The target is a STAS domain-containing protein from Mycobacteriaceae.

Target sequence: MPAEVRACSRHLATVVSVRGEVTAADVDAVVEQVRRFVLPDTAFVLDLSRLTDVAPEGAALLTVIDDDCAAAGVEWALVSGPAAEALLDEPIRDRLLPLVKSVADALHDFADAMTTRRSLLLPMLKRSA

Starting minibinder: SERYRKLRFLLSLLRWLNREWRRRYGGKSEEAVRMMLEAFREQAEKKGMDVREVLEEILRVAERRGEEENAEFARRLIRALQ

Here is the predicted structure of the unmutated complex.
């Protein structure tokens, strides 16, 4: 089954799901479809739990998204799955990707991060004032 | 793993602190670095993690990724521990 990209807006994040099979021939197109949902001021979830197969070149999906999110200051999370686990070799794991068990866990973690940052920011602003 | 998730949270926090340090303090305030280290230490301790070990791992991640600003900030936090 050819790869299918679906996006859904949630309260705290854009959730992008990739389903089916990602081949060497279509990985660039899938990456471009996914990366356009990395938006400023919104957290991002990449849900790969429904992939059935992925070529080794599919590692670009992880590395491109990781780089884009870091450059834009976008929080993101990765929901892995059986097929996507094959991409998580030592060089990829060394990136310290934001793996979570589920979309729900991702959203919870984003809320926690927002709360933590607000609590840290207020004292810093008061001191500089 | 649980450690992995905690480490990832702290990496994200460090990246955010570096952006705030550069944006609000011009990347020059030593007082801001000390405040940010205290905030980072509190979060690491809350998660039961050694702050030096965490910062050294984050530094290696930033270096491998070519993220020089984050690596510089991590080094500044490590020096402030001394």
């Amino acid at each position: 089954m050819p790869a299918e990209v679906r996006a859904c807006s949630r309260h705290l994040a854009t959730v992008v799901s990739v389903r089916g099979e990602v081949t060497a021939a279509d990985v660039d197109a899938v990456v471009e479809q996914v990366r356009r949902f990395v938006l400023p001021d919104t957290a991002f979830v990449l849900d790969l739990s429904r992939l059935t197969d992925v070529a080794p070149e599919g590692a670009a999906l992880l590395t491109v998204i990781d780089d884009d999110c870091a450059a834009a200051g976008v929080e993101w999370a990765l929901v892995s799955g059986p097929a996507a686990e094959a991409l998580l070799d030592e060089p990829i794991r060394d990136r310290l990707l934001p793996l979570v068990k589920s979309v729900a866990d991702a959203l919870h973690d984003f809320a926690d991060a927002m709360t933590t940052r607000r609590s840290l920011l207020l004292p810093m602003l008061k001191r500089s004032a | 793993s649980e450690r992995y998730r905690k480490l990832r949270f702290l990496l994200s926090l460090l990246r955010w602190l570096n952006r705030e340090w550069r944006r609000r303090y011009g990347g020059k305030s030593e007082e801001a670095v000390r405040m940010m280290l205290e905030a980072f230490r509190e979060q690491a301790e809350k998660k039961g993690m050694d702050v030096r070990e965490v910062l050294e791992e984050i530094l290696r991640v930033a270096e491998r990724r070519g993220e020089e600003e984050n690596a510089e900030f991590a080094r500044r936090l490590i020096r402030a521990l001394q």

All structures and outcomes here are computed rather than measured, reflecting how a structure prediction model rates each variant's interface.

## Mutant 1

What happens with R8->Y, in the binder's first helix?

Prediction: The mutant ranks better and becomes the template, the design that further changes build on. Arginine touched only target P98, whereas tyrosine also lies against L96 and L97, and binder Y4 gains packing and a backbone hydrogen bond with target R93. An aromatic ring probably suits this nonpolar loop.

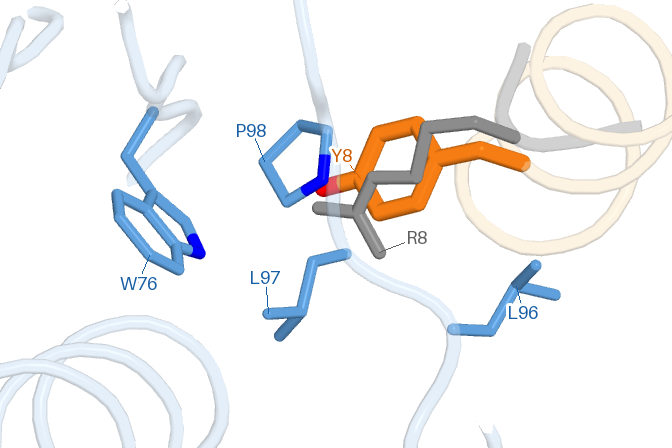
R8->Y, with the old side chain gray, the new one orange, and target W76, L96, L97 and P98 blue. Only one of the repeated predictions is pictured each time, with dashes for its possible hydrogen bonds; the text follows the consensus of the predictions, so the two can differ.

## Mutant 2

How does V61->I, in the third helix, fare?

Prediction: Computed affinity falls, so valine stays. Both side chains touch target L96, but binder Y4 trades its packing against target R93 for a hydrogen bond to the R95 backbone. The extra bulk may shift the neighboring fit.

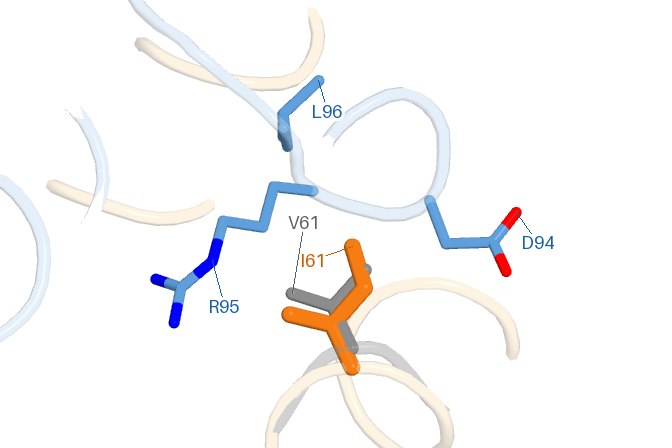
V61->I beside target D94, R95 and L96.

## Mutant 3

What about Y8->W/R19->Q, both in the first helix?

Prediction: The pair ranks worse and is dropped. Tryptophan reaches target P98 but not L96 or L97, and binder Y4 and L11 lose target R93 and L96, respectively. R19 lay near target R117, while glutamine makes no lasting contact. Either change could be responsible.

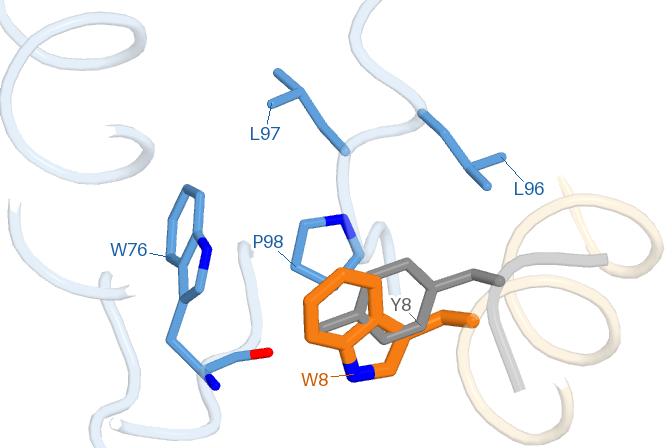
Y8->W with target W76, L96, L97 and P98.

## Mutant 4

What does R65->Y do in the third helix?

Prediction: It is expected to destabilize the complex greatly, and R65 stays. Arginine formed salt bridges with target D66 and D67 and a hydrogen bond to the D66 backbone. Tyrosine merely rests against target R95, and binder R64 loses its hydrogen bond to target D94. Giving up the charge pairing is the likely cost.

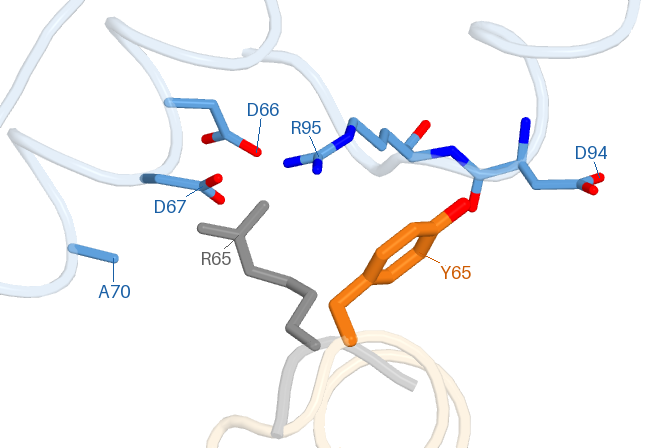
R65->Y among target D66, D67, D94 and R95.

## Mutant 5

Where does S1->E/R19->Y, at the binder's N-terminus and in its first helix, rank?

Prediction: It ranks far worse than the template, which stands. Position 1 has no stable target contact before or after. Tyrosine finds no partner either, although it removes the like-charge encounter between binder R19 and target R117. The contacts do not explain the loss.

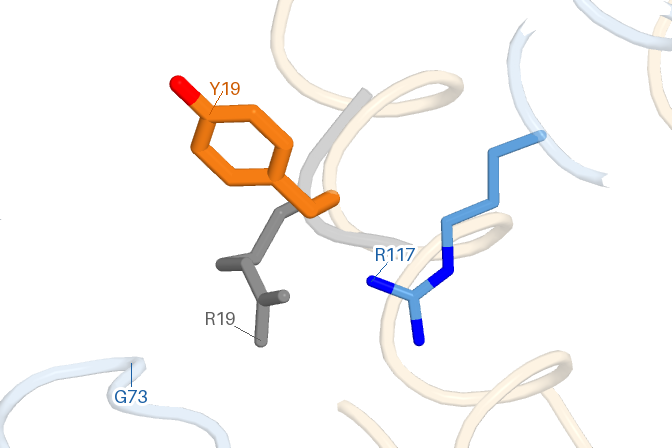
R19->Y near target G73 and R117.

## Mutant 6

And R19->H on its own?

Prediction: Modelled affinity falls steeply, so arginine remains. Histidine makes no persistent contact with the target. This single change shows that position 19 matters, even though arginine's closeness to the positive target R117 looks unfavorable.

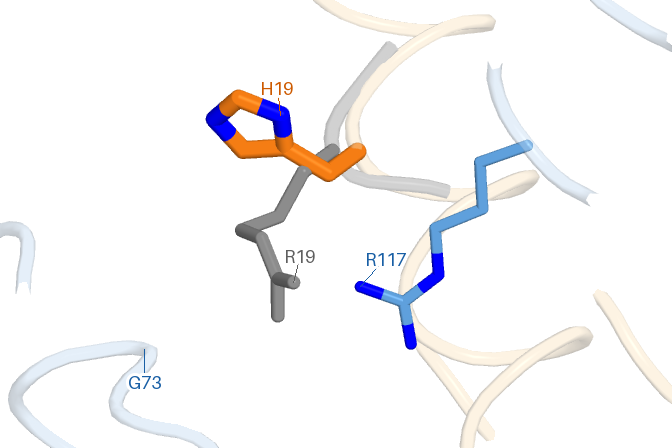
R19->H beside target G73 and R117.

## Mutant 7

What follows from S1->T/R19->W?

Prediction: The mutant is expected to bind far worse and is set aside. Threonine, like serine, stays clear of the target, and tryptophan gains no hold where arginine approached target R117. Given the histidine result, losing R19 is the likelier cause, though the mechanism remains unclear.

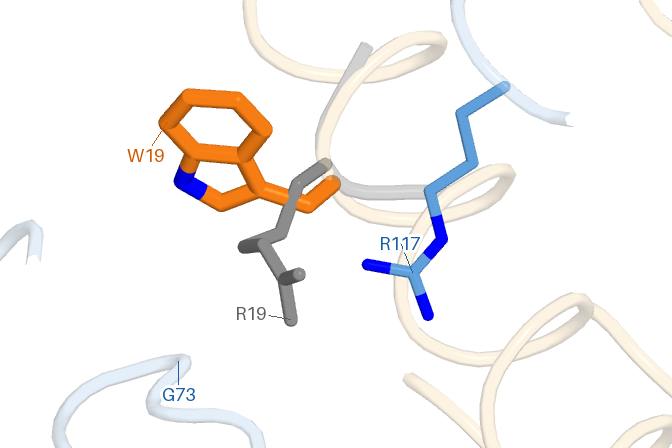
R19->W with target G73 and R117.

## Mutant 8

How does the complex respond to L11->F, in the first helix?

Prediction: The change is expected to stabilize the complex and joins the template. Phenylalanine meets target L96, as leucine did, and binder R65 gains a hydrogen bond to the backbone of target R95. The broader ring may cover L96 more fully.

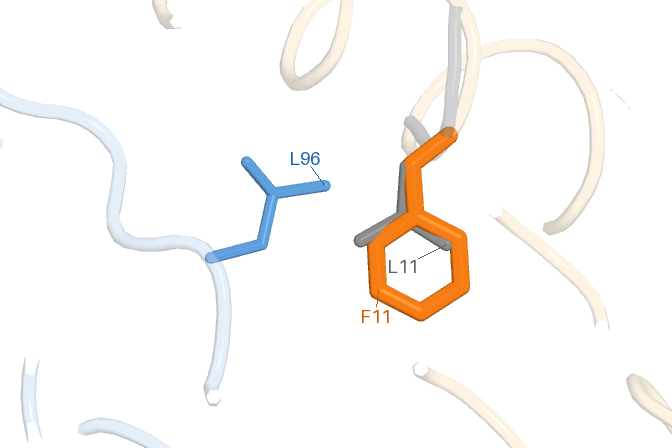
L11->F next to target L96.

## Mutant 9

What if M35->E puts a charge into the second helix?

Prediction: The mutant ranks worse, and methionine is kept. Glutamate forms a salt bridge with target R127, but methionine lay against both R127 and M124. The new charge pair apparently does not repay the lost nonpolar contact.

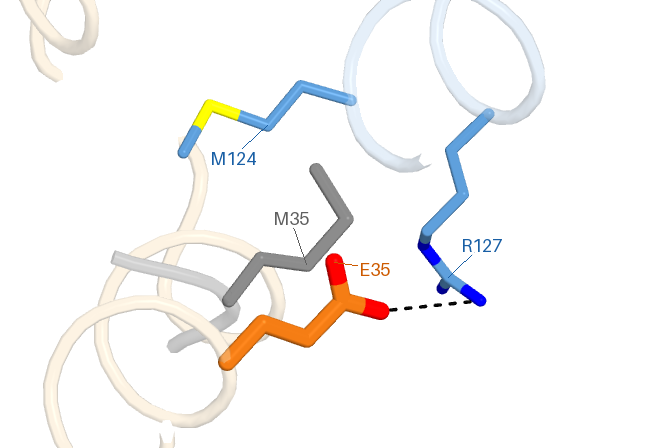
M35->E with target M124 and R127.

## Mutant 10

What comes of S12->V/R15->K, in the first helix?

Prediction: Computed affinity falls sharply, and neither change is kept. Serine hydrogen-bonded to target E75 and R117, while valine, lacking a hydroxyl, only touches E75. Lysine loses arginine's faint contact with target A70, and binder R19 no longer sits near target R117. The missing hydrogen bonds are a plausible cause, but the two changes are not separated.

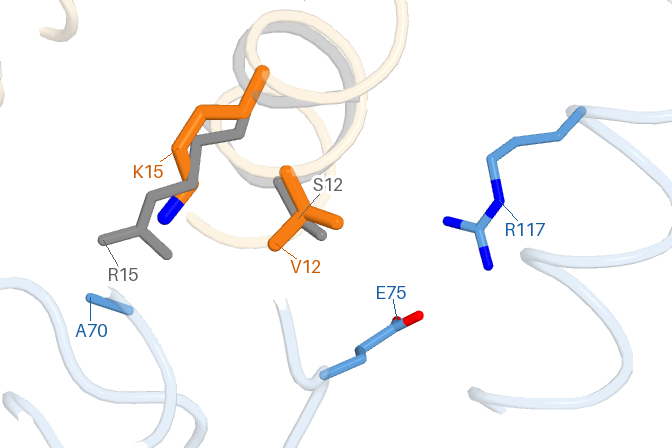
S12->V/R15->K near target A70, E75 and R117.

## Mutant 11

What does added bulk do with A39->F, in the second helix?

Prediction: The mutant ranks about the same, leaving the template as it is. Phenylalanine keeps alanine's contact with target L120 and adds T116. Binder W16 and Y25 gain contacts too, but binder L13 loses target L120, so gains and losses may cancel.

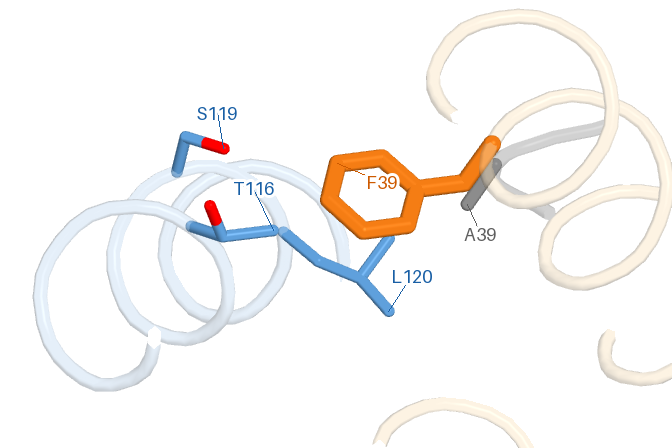
A39->F beside target T116, S119 and L120.

## Mutant 12

How does Q43->I/R65->E, spanning the second and third helices, compare?

Prediction: It is expected to bind far worse and is discarded. Isoleucine retains glutamine's contact with target T116 and adds L120. Glutamate forms a salt bridge with target R95, but replaces arginine's bridge to D66 with a negative charge beside D66 and D67. Binder S12 also loses its hydrogen bond to target R117. Repulsion at the acidic patch would fit the R65->Y result, though isoleucine may contribute.

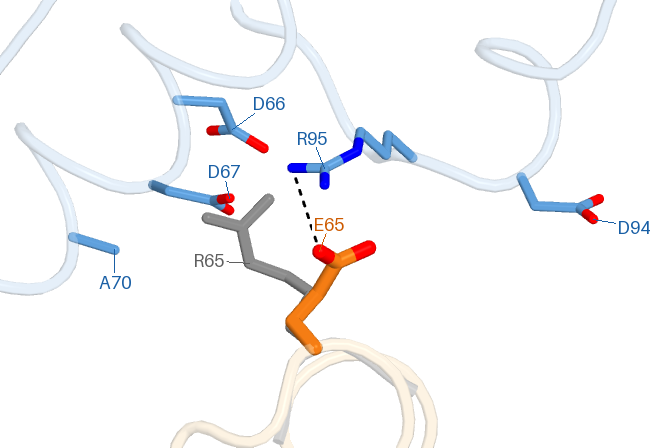
R65->E among target D66, D67, D94 and R95.

## Mutant 13

What is the effect of R24->Y, late in the first helix?

Prediction: Modelled affinity is essentially unchanged, and R24 stays. Arginine lay along target L121 and L125, whereas tyrosine touches only L125. This position's contact with L121 seems dispensable.

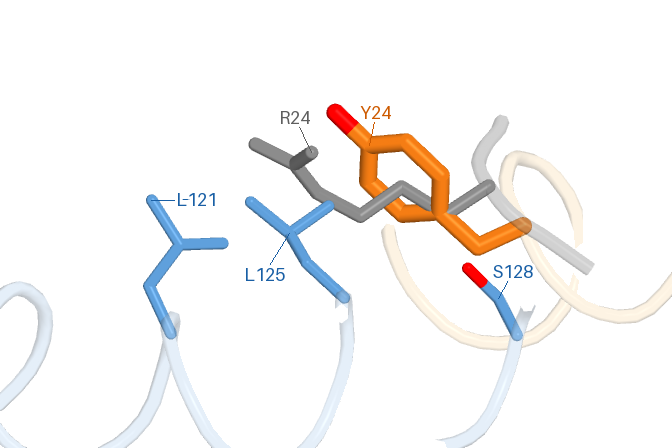
R24->Y with target L121, L125 and S128.

## Mutant 14

What happens when E31->K reverses a charge in the second helix?

Prediction: The mutant ranks about level with the template and is not adopted. Glutamate only grazed target R127, and lysine hydrogen-bonds to that residue's backbone. The position appears to tolerate either charge.

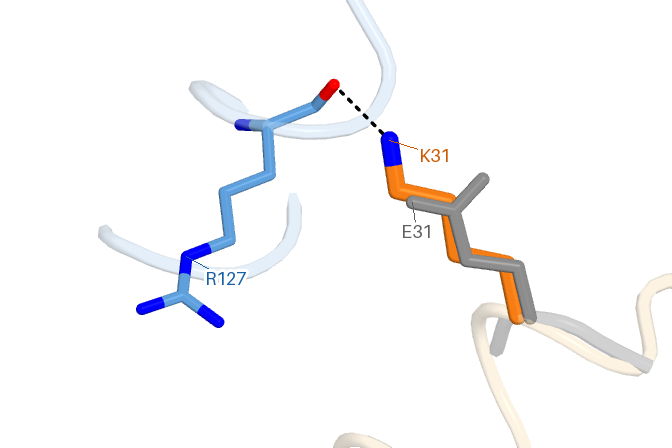
E31->K beside target R127.

## Mutant 15

How does F9->Y, adding a hydroxyl in the first helix, turn out?

Prediction: It is expected to bind about as well, and F9 remains. Phenylalanine sat against target A113 and T116, which tyrosine only brushes. Binder L13 and Q43 also lose target L120 and T116, respectively. The contacts leave it unclear why the ranking holds.

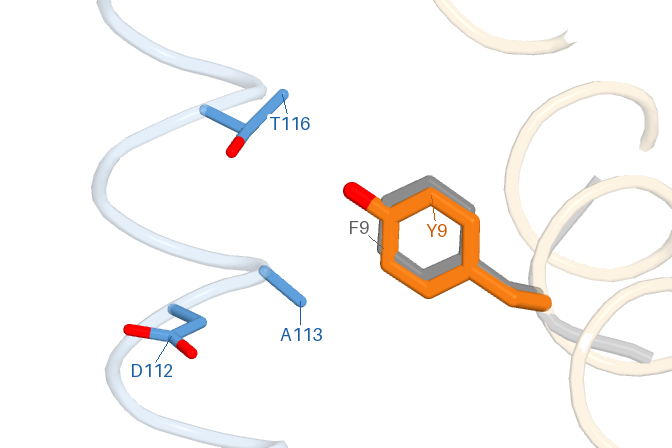
F9->Y near target D112, A113 and T116.

## Mutant 16

What about shrinking two second-helix side chains with L37->A/A39->G?

Prediction: Computed affinity rises, and both changes enter the template. Position 37 has no lasting target contact in either form, and glycine nearly gives up alanine's contact with target L120. However, binder L13 now reaches target T116, and binder Y25 reaches target M124. Smaller side chains may let the first helix settle against the target, but neither change can be credited alone.

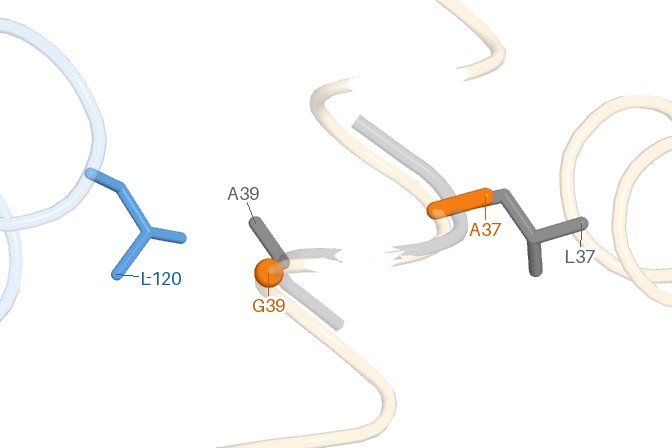
L37->A/A39->G with target L120.

## Mutant 17

Where does S12->H, in the first helix, land?

Prediction: It ranks worse, so serine stays. Histidine leans on target E75 without serine's hydrogen bonds to E75 and R117. Binder R19 gains a hydrogen bond to the backbone of target A71, apparently too little to compensate.

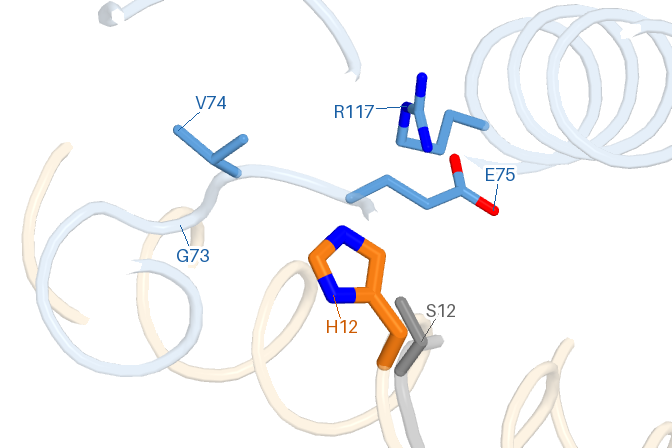
S12->H near target G73, V74, E75 and R117.

## The overall best

The best design carries R8->Y/L11->F/L37->A/A39->G and ranks far better than the start, with a confidently predicted interface.

Final sequence: SERYRKLYFLFSLLRWLNREWRRRYGGKSEEAVRMMAEGFREQAEKKGMDVREVLEEILRVAERRGEEENAEFARRLIRALQ

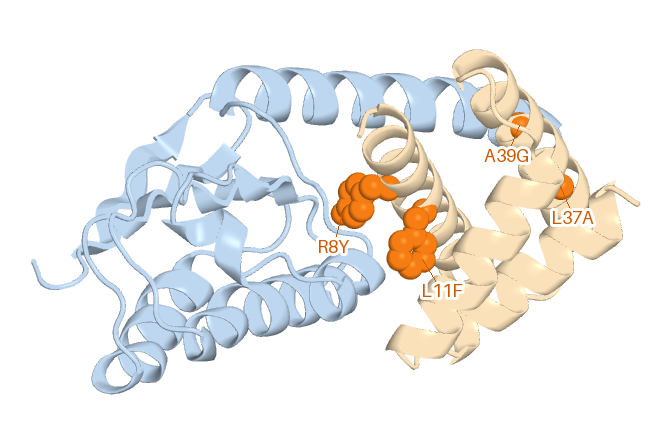
The whole final complex, with the target pale blue, the binder pale orange, and side chains that differ from the start as orange spheres.

## What does this target want from a binder?

The predictions favor nonpolar cover for the target loop from L96 to L99, supplied by aromatic binder residues Y4, Y8 and F11 together with L7 and V61. Larger is not always better here, as isoleucine at 61 shows.

Along the target helix from A113 to M124, the modelled interface rests largely on hydrophobic binder residues, including F9, L13, W16, L17, M35 and M36. Methionine is preferred to glutamate at binder position 35, and alanine at 37 with glycine at 39 is favored as a pair. The changes tried at 9, 24 and 31 make little difference.

Among polar contacts, the predictions favor a small hydrogen-bonding serine at binder position 12, facing target E75 and R117, and arginine at 65, facing target D66 and D67. They also favor arginine at binder position 19, for reasons the contacts do not reveal. They argue against bulkier residues at 12, a neutral or negative side chain at 65, and replacing R19 merely because a like charge lies nearby.